# A nanobody against the ribonuclease VapC

A histidine on one of the helices of the bacterial ribonuclease VapC, flanked in sequence by two arginines, marks the site studied here. Hydrophobic side chains and a group of acidic residues lie nearby. The binder was a 120-residue nanobody (VHH), and each mutant was compared with the incumbent, meaning the best design up to that point. All structures and binding outcomes were computed, and none was measured in the laboratory.

Target sequence: MSAPPRRLLDSYAILVLLADEEGAARVADLLREAIETDVPLLVNEINVGEVYYIVARHRSLDDAERALDHLESLPVEVVGNTLDDVLDAARVKAKHPLSYADAFAVATAARFDATVVTGDREFEAVETIVDVEWI

Starting nanobody: QVQLQESGGGLVQAGGSLRLSCAASGSFSKILGMGWYRQAPGKQRELLASIIGGGFTDYADSVKDRFTISRDNAKNTVYLQINSLKPEDTAVYYCNSLGRDYDDRVDRYWGQGTQVTVSS

Backbone model:
Amino acid sequence: MSAPPRRLLDSYAILVLLADEEGAARVADLLREAIETDVPLLVNEINVGEVYYIVARHRSLDDAERALDHLESLPVEVVGNTLDDVLDAARVKAKHPLSYADAFAVATAARFDATVVTGDREFEAVETIVDVEWI
Amino acid sequence: QVQLQESGGGLVQAGGSLRLSCAASGSFSKILGMGWYRQAPGKQRELLASIIGGGFTDYADSVKDRFTISRDNAKNTVYLQINSLKPEDTAVYYCNSLGRDYDDRVDRYWGQGTQVTVSS
């Protein structure tokens, strides 16, 4: 284990990444490492969709589109889901007190042997099955 | 079912400051975002500031340099610091939230409002 594990951002971490200078400073080292190593940060497409609808409902569709454009400019790899991947997330949801979107973050991190980057305390319930980097 | 309770309004002289608070309570798994609106008599309700997730903030241009939104995650409470108040800031200030229940249903909730009156 000589290299740092890959990092997967949940919806909370995506929002921190999109935030103003204060929020961006929290994840600045992660972004720098991703650029320097040419190894992007991971996000599940479901968590991108969650960020989108939260911004759209709380602010506007235009703001949600700008948030998506911003995310696309960053060193981030958006990961899709097969039915098998969805069922893996569903098994996490069935066993643990998480939202469905958070269950995708957990299942995806397990699939890529990655650490979940989050400040969402819901992930305390799953620290026994995935590594969590708290921000 | 999120309940929102605003506080901190009142009468203040022009140039003064107030800090509004909004506490979320009730049955929810997570508060996804919170924000502040205001409505002056005869006007439409306008969004002033919002905070989503861990710190993703946004402000209306009209208040950007005078108002600051912040939150206390442990208390599910959002604050609006309103400085350099002008008579035209007189309005009812409403808290709003986007809450998720234990069935992953997401709904938008409103508080009852708190009156801010700015005297000249």
């Amino acid at each position: 284990m000589s290299a740092p594990p890959r990092r997967l951002l949940d919806s909370y971490a995506i929002l921190v990444l999109l935030a103003d200078e204060e929020g961006a400073a929290r994840v600045a080292d992660l972004l720098r490492e991703a650029i320097e190593t040419d190894v992007p940060l991971l996000v599940n497409e479901i968590n991108v969709g969650e960020v989108y609808y939260i911004v759209a409902r709380h602010r506007s569709l235009d703001d949600a589109e700008r948030a998506l454009d911003h995310l696309e400019s960053l060193p981030v790899e958006v990961v899709g889901n097969t039915l098998d991947d969805v069922l893996d997330a569903a098994r996490v949801k069935a066993k643990h007190p998480l939202s469905y979107a958070d269950a995708f973050a957990v299942a995806t991190a397990a699939r890529f042997d990655a650490t979940v980057v989050t400040g969402d305390r819901e992930f305390e319930a799953v620290e026994t099955i995935v590594d969590v980097e708290w921000i | 079912q999120v309940q929102l309770q605003e506080s901190g309004g009142g009468l203040v002289q022009a140039g003064g400051s107030l800090r509004l608070s909004c506490a979320a309570s009730g049955s929810f798994s997570k508060i996804l975002g919170m924000g502040w609106y205001r409505q002056a008599p005869g006007k439409q309700r306008e969004l002033l500031a919002s905070i989503i997730g861990g710190g993703f903030t946004d402000y209306a241009d009209s208040v950007k340099d005078r108002f600051t939104i912040s939150r206390d995650n442990a208390k599910n409470t959002v604050y609006l610091q309103i400085n350099s108040l002008k008579p035209e800031d007189t309005a009812v200030y409403y808290c709003n939230s986007l809450g998720r229940d234990y069935d992953d249903r997401v709904d938008r909730y409103w508080g009852q409002g708190t009156q801010v009156t700015v005297s000249s």

Numbering runs sequentially along each chain and does not follow an antibody scheme. Every substitution is in the nanobody.

In the starting model, CDR1 lay against target I54 and H58, while its K30 formed salt bridges with target D102, D120 and E122. CDR2 covered the hydrophobic patch around target L15 and V55 and also met R59. CDR3 ran past target Y53 and R57 and made salt bridges with E50, E122 and K93.

## I52Y

I52Y was a far poorer predicted binder than the starting design. In CDR2, I52 had been nestled among target L15, I54, V55, H58 and R59, and with tyrosine in its place the nanobody could not be positioned reliably on the target. A compact, branched hydrocarbon suits such enclosed surroundings. The likely problem was that a long, rigid ring tipped with a hydroxyl could not fit without pushing the two proteins apart. The starting design remained the incumbent.

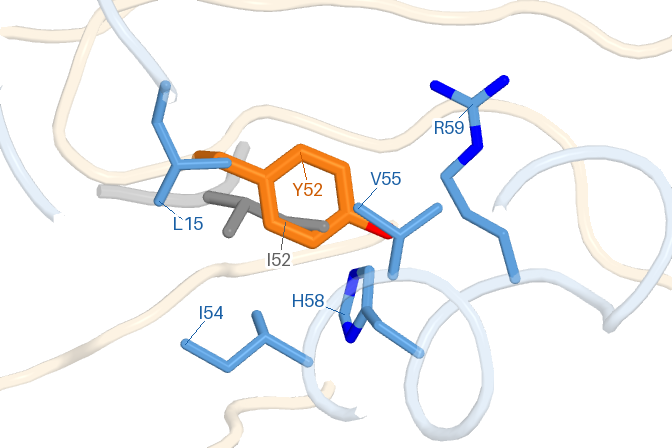
I52Y is shown with the old side chain in gray, the new one in orange, and target L15, I54, V55, H58 and R59 in blue. Each close-up shows one of several predicted models, with close polar atoms joined by dashes; a bond that most other predictions lack is treated as absent in the text.

## G54P

G54P ranked better than the starting design. The CDR2 glycine had only grazed target Y12 and R26, whereas proline packed against Y12, L15 and V16. Its ring added nonpolar surface close to the backbone, opposite an aromatic and aliphatic part of the target that glycine had left largely uncovered. Proline also restricts backbone motion, so it may have helped to hold the loop in a suitable shape. This mutant became the incumbent.

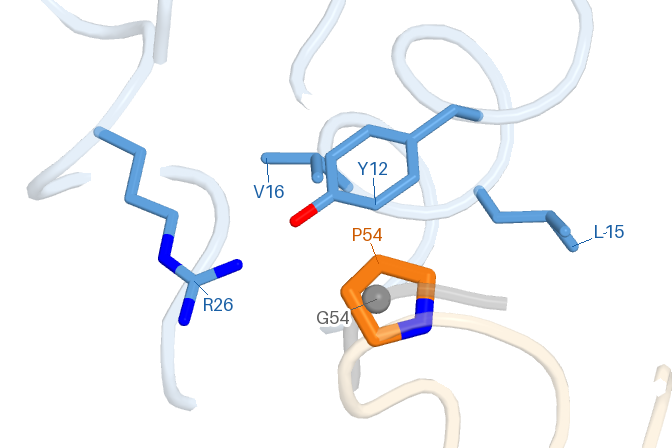
G54P is shown with target Y12, L15, V16 and R26.

## F56Y

With F56Y added, the nanobody was a better predicted binder than the G54P incumbent. F56, also in CDR2, had rested on target L15, L18, A19 and V55 and made a backbone hydrogen bond to R59. Tyrosine kept all of this and packed against R59 as well.

The substitution preserved the aromatic ring on the hydrophobic patch and extended it by a hydroxyl, which may have made the fit a little more complete. No new hydrogen bond appeared, so the gain could not be assigned to one. The incumbent now carried G54P+F56Y.

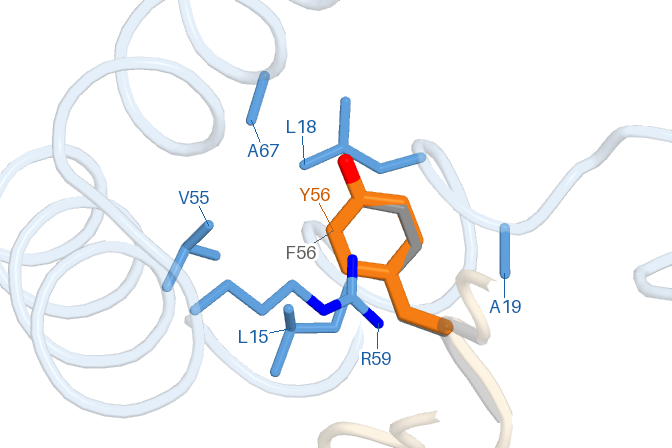
F56Y is shown with target L15, L18, A19, V55, R59 and A67.

## G35E

G35E ranked far worse than the incumbent. G35, at the end of CDR1, had been in marginal contact with target H58, and the glutamate mutant gave no dependable model of the complex. A glycine that makes little contact does not necessarily mark free space. Glutamate probably brought too much bulk into a tight spot, along with a charge that would be costly to shield from water. Glycine was retained.

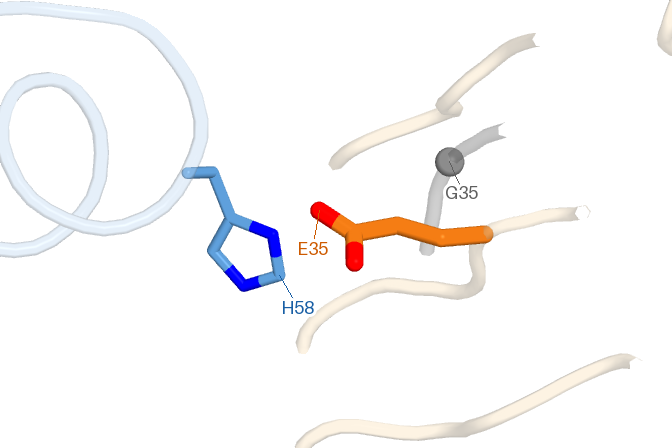
G35E is shown with target H58.

## D58S

D58S left predicted binding about where it was. The nanobody's D58, in CDR2, had packed against target R59 while sitting near the like charge of target D63. Serine kept the packing and removed that pairing of negative charges.

Relieving a possible repulsion brought no clear benefit. The aspartate may have been exposed enough for water to screen it, or its attraction to R59 may have offset the cost of being near D63. The incumbent kept D58.

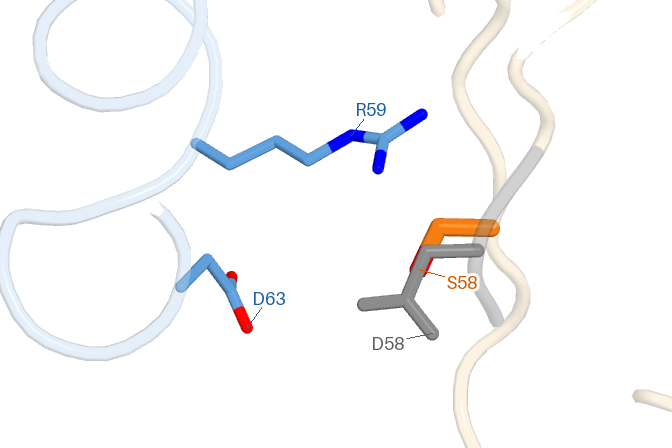
D58S is shown with target R59 and D63.

## G33K

G33K produced a far poorer predicted binder. The CDR1 glycine had just brushed target H58, and no trustworthy binding pose emerged once it was lysine. A long side chain here would probably crowd the target helix, and it would also bring a positive charge toward a stretch that already carries R57 and R59. Size, charge or both could have been responsible. The substitution was not carried forward.

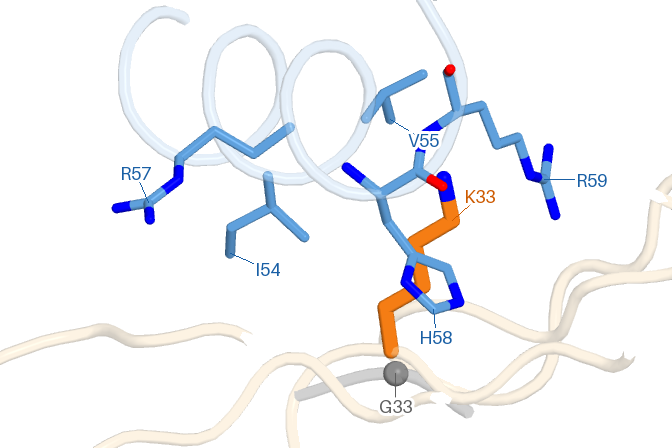
G33K is shown laid onto the earlier design's pose, with target I54, V55, R57, H58 and R59.

## Y56R

The Y56R mutant ranked far worse than the incumbent. Tyrosine had covered target L15, L18, A19, V55 and R59, with a backbone hydrogen bond to R59, but the arginine version had no well-defined place on the target.

Arginine has the same backbone groups, which points to the side chain as the cause. Phenylalanine and tyrosine both offered a broad ring to this mostly nonpolar surface. Arginine offered a flexible chain and a positive charge next to target R59, presumably a poor match on both grounds. Y56 stayed.

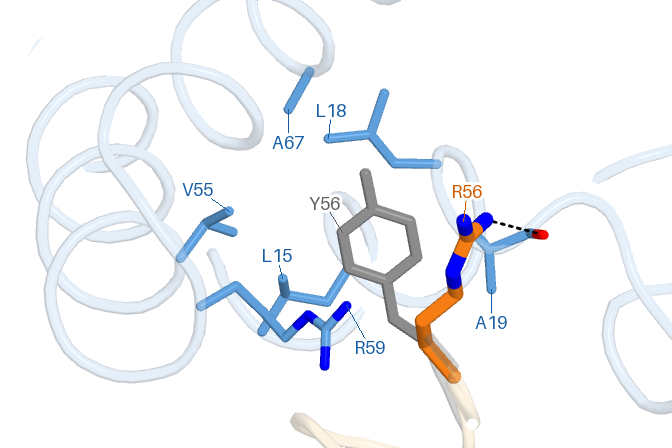
Y56R is shown with target L15, L18, A19, V55, R59 and A67.

## R108D

R108D ranked about level with the incumbent. In CDR3, R108 had donated a hydrogen bond to the backbone of target R57, and aspartate instead formed a salt bridge with that residue's side chain. Elsewhere, nanobody V106 gained packing against R57, while Y56 lost its packing against target R59.

The charge reversal created a complementary pair without improving the prediction. Exposed salt bridges often contribute little because both partners are already well hydrated, and this one also came at the expense of other contacts. R108 was kept.

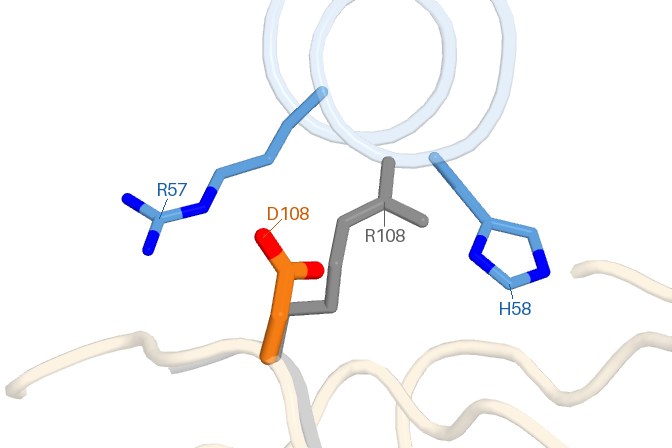
R108D is shown with target R57 and H58.

## L98M

L98M made the nanobody a far poorer predicted binder. The CDR3 leucine had packed against target I54 and R57, and methionine touched the same residues. Nanobody R100 gained a hydrogen bond to target S99 and V106 gained packing against R57, while K30 lost its salt bridge with target E122.

These contacts did not readily explain so large a drop. The lost salt bridge may have contributed, or the branched leucine may have filled the space better than the longer, more flexible methionine. The incumbent was unchanged.

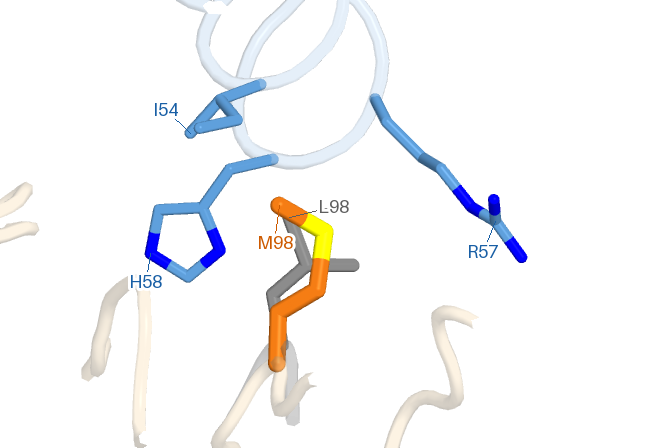
L98M is shown with target I54, R57 and H58.

## R108H

R108H was neither a clearly better nor a clearly poorer predicted binder. Histidine kept the hydrogen bond that arginine had made to the backbone of target R57. Further along CDR3, nanobody D104 lost its salt bridge with target K93, its packing against S99 and its hydrogen bond to the backbone of Y100.

Arginine, aspartate and histidine thus all ranked similarly at position 108, suggesting a tolerant edge of the interface. The result also implied that the D104 contacts carried little weight. The incumbent retained arginine.

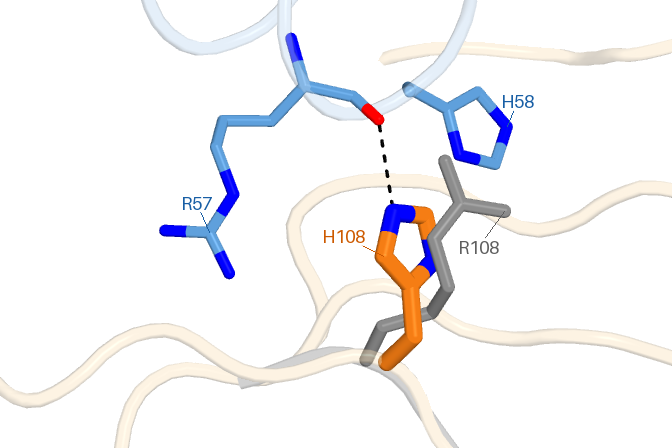
R108H is shown with target R57 and H58.

## S50Q

For S50Q, the ranking was far worse than the incumbent's. S50, at the start of CDR2, had been hydrogen-bonded to target R59, and the glutamine mutant could not be docked with any certainty. Glutamine can also form hydrogen bonds, but its polar group sits farther from the backbone. The position therefore appeared to need a short side chain as well as suitable chemistry. Serine remained in place.

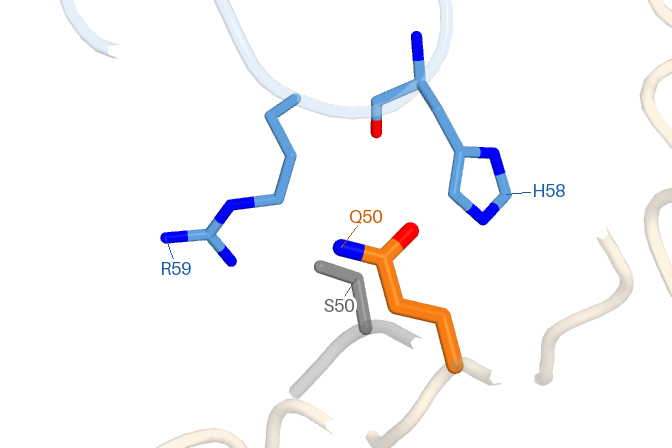
S50Q is shown with target H58 and R59.

## G33A

G33A gave a better predicted binder than the incumbent. Where glycine had scarcely reached target H58, alanine's methyl group packed against it.

Taken with G33K, this suggested a small gap beside the histidine, with room for a neutral methyl group but not for a long, charged side chain. The poor lysine result had not meant that the position required glycine. The substitution was adopted, making G33A+G54P+F56Y the incumbent.

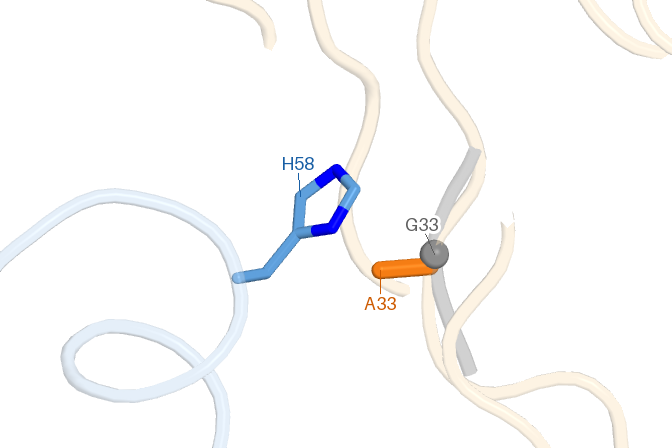
G33A is shown with target H58.

## M34W

M34W made no appreciable difference to the ranking. This CDR1 residue met target H58 through a backbone hydrogen bond, and tryptophan preserved it without adding any side-chain contact. The side chain probably pointed away from the target, which would explain why added bulk was tolerated here when lysine at 33 and glutamate at 35 were not. In nanobodies this position usually faces the domain's core, so the result said little about effects on folding. Methionine was retained.

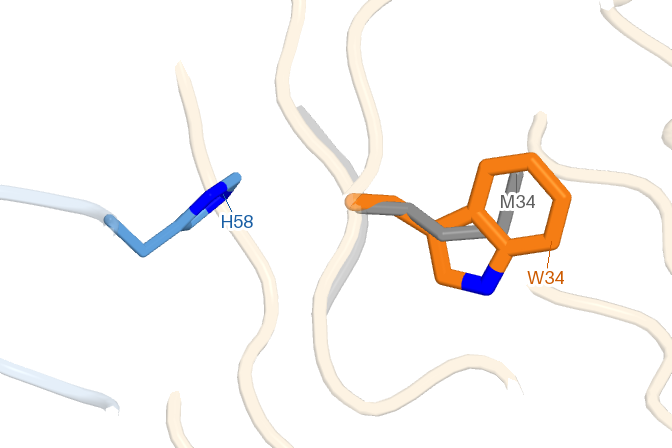
M34W is shown with target H58.

## D58E

The D58E mutant ranked much the same as the incumbent. Like aspartate, glutamate packed against target R59 and lay close to the negative charge of target D63. Neither lengthening the acid nor replacing it with serine had mattered, so nanobody position 58 appeared insensitive to modest changes in size and charge. D58 stayed in the design.

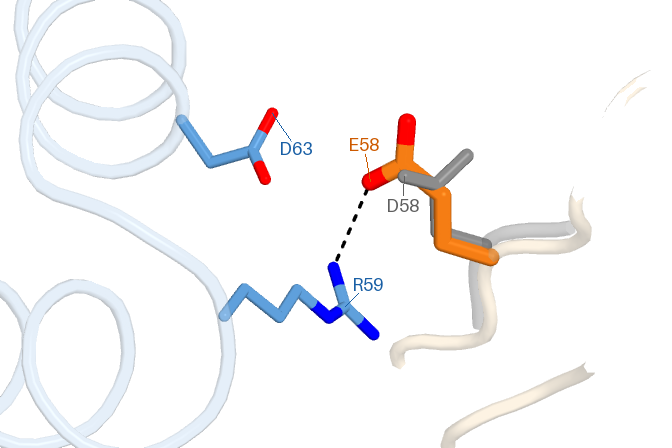
D58E is shown with target R59 and D63.

## P54S

P54S was a far poorer predicted binder than the incumbent. Proline had packed against target Y12, L15 and V16. Serine still touched Y12 and gained a hydrogen bond to it, but lost contact with L15 and V16.

The new hydrogen bond evidently did not make up for what was removed. Both glycine and serine ranked below proline in their respective comparisons, consistent with a preference for nonpolar packing, a constrained loop or both. Proline was kept.

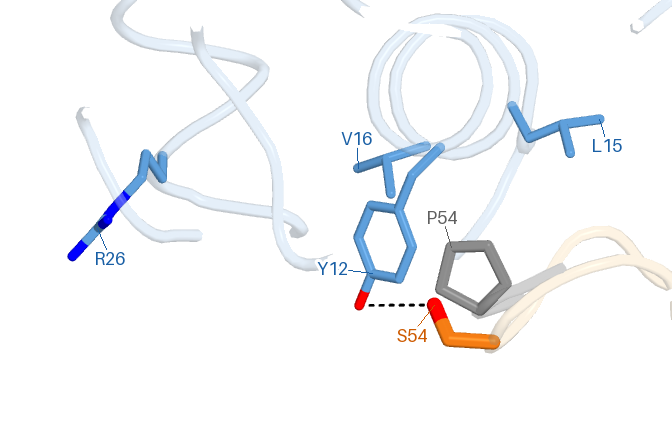
P54S is shown with target Y12, L15, V16 and R26.

## R100T

With R100T, the design ranked far worse. In the incumbent, this CDR3 arginine formed a salt bridge with target E50, whereas threonine made no persistent contact with the target. Threonine is neutral and much shorter, so it probably could neither reach the glutamate nor complement its charge. In contrast to the salt bridge introduced at position 108, this pairing appeared to matter. R100 was retained.

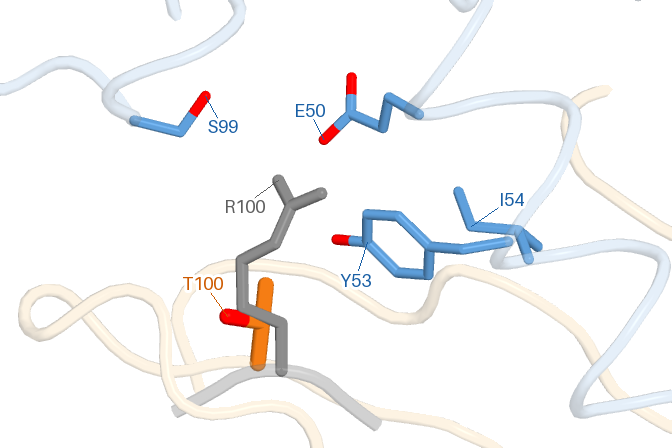
R100T is shown with target E50, Y53, I54 and S99.

## The resulting design

The best design overall was G33A+G54P+F56Y. It was a far better predicted binder than the starting nanobody, and its interface was modelled with confidence. In that model, Y56 packed against target L15, L18, V55 and A67 and kept its backbone hydrogen bond to R59.

Final nanobody: QVQLQESGGGLVQAGGSLRLSCAASGSFSKILAMGWYRQAPGKQRELLASIIGPGYTDYADSVKDRFTISRDNAKNTVYLQINSLKPEDTAVYYCNSLGRDYDDRVDRYWGQGTQVTVSS

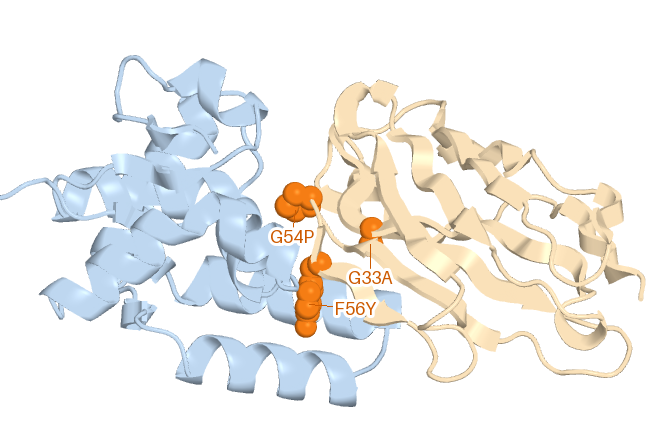
The final complex is shown with the target in pale blue, the nanobody in pale orange, and the side chains that differ from the start as orange spheres.

## What VapC wants from a binder

The predictions favored close nonpolar packing from CDR2. That meant a compact isoleucine at 52 among target L15, V55, H58 and R59, proline at 54 against target Y12, L15 and V16, and an aromatic ring at 56, with tyrosine preferred to phenylalanine. Around target H58 and R59 they favored small nanobody residues: alanine at 33, glycine at 35 and a hydrogen-bonding serine at 50. In CDR3, they favored leucine at 98 against target I54 and R57, and a long, positive side chain at 100 to reach target E50.

Nanobody positions 34, 58 and 108 tolerated the substitutions tried but offered no predicted gain. The changes to avoid were long polar or charged side chains at 33, 35 and 50, a bulky ring at 52, serine at 54, arginine at 56, methionine at 98 and a short neutral residue at 100. Across these mutants, small additions that improved packing ranked better than changes that introduced a new hydrogen bond or salt bridge.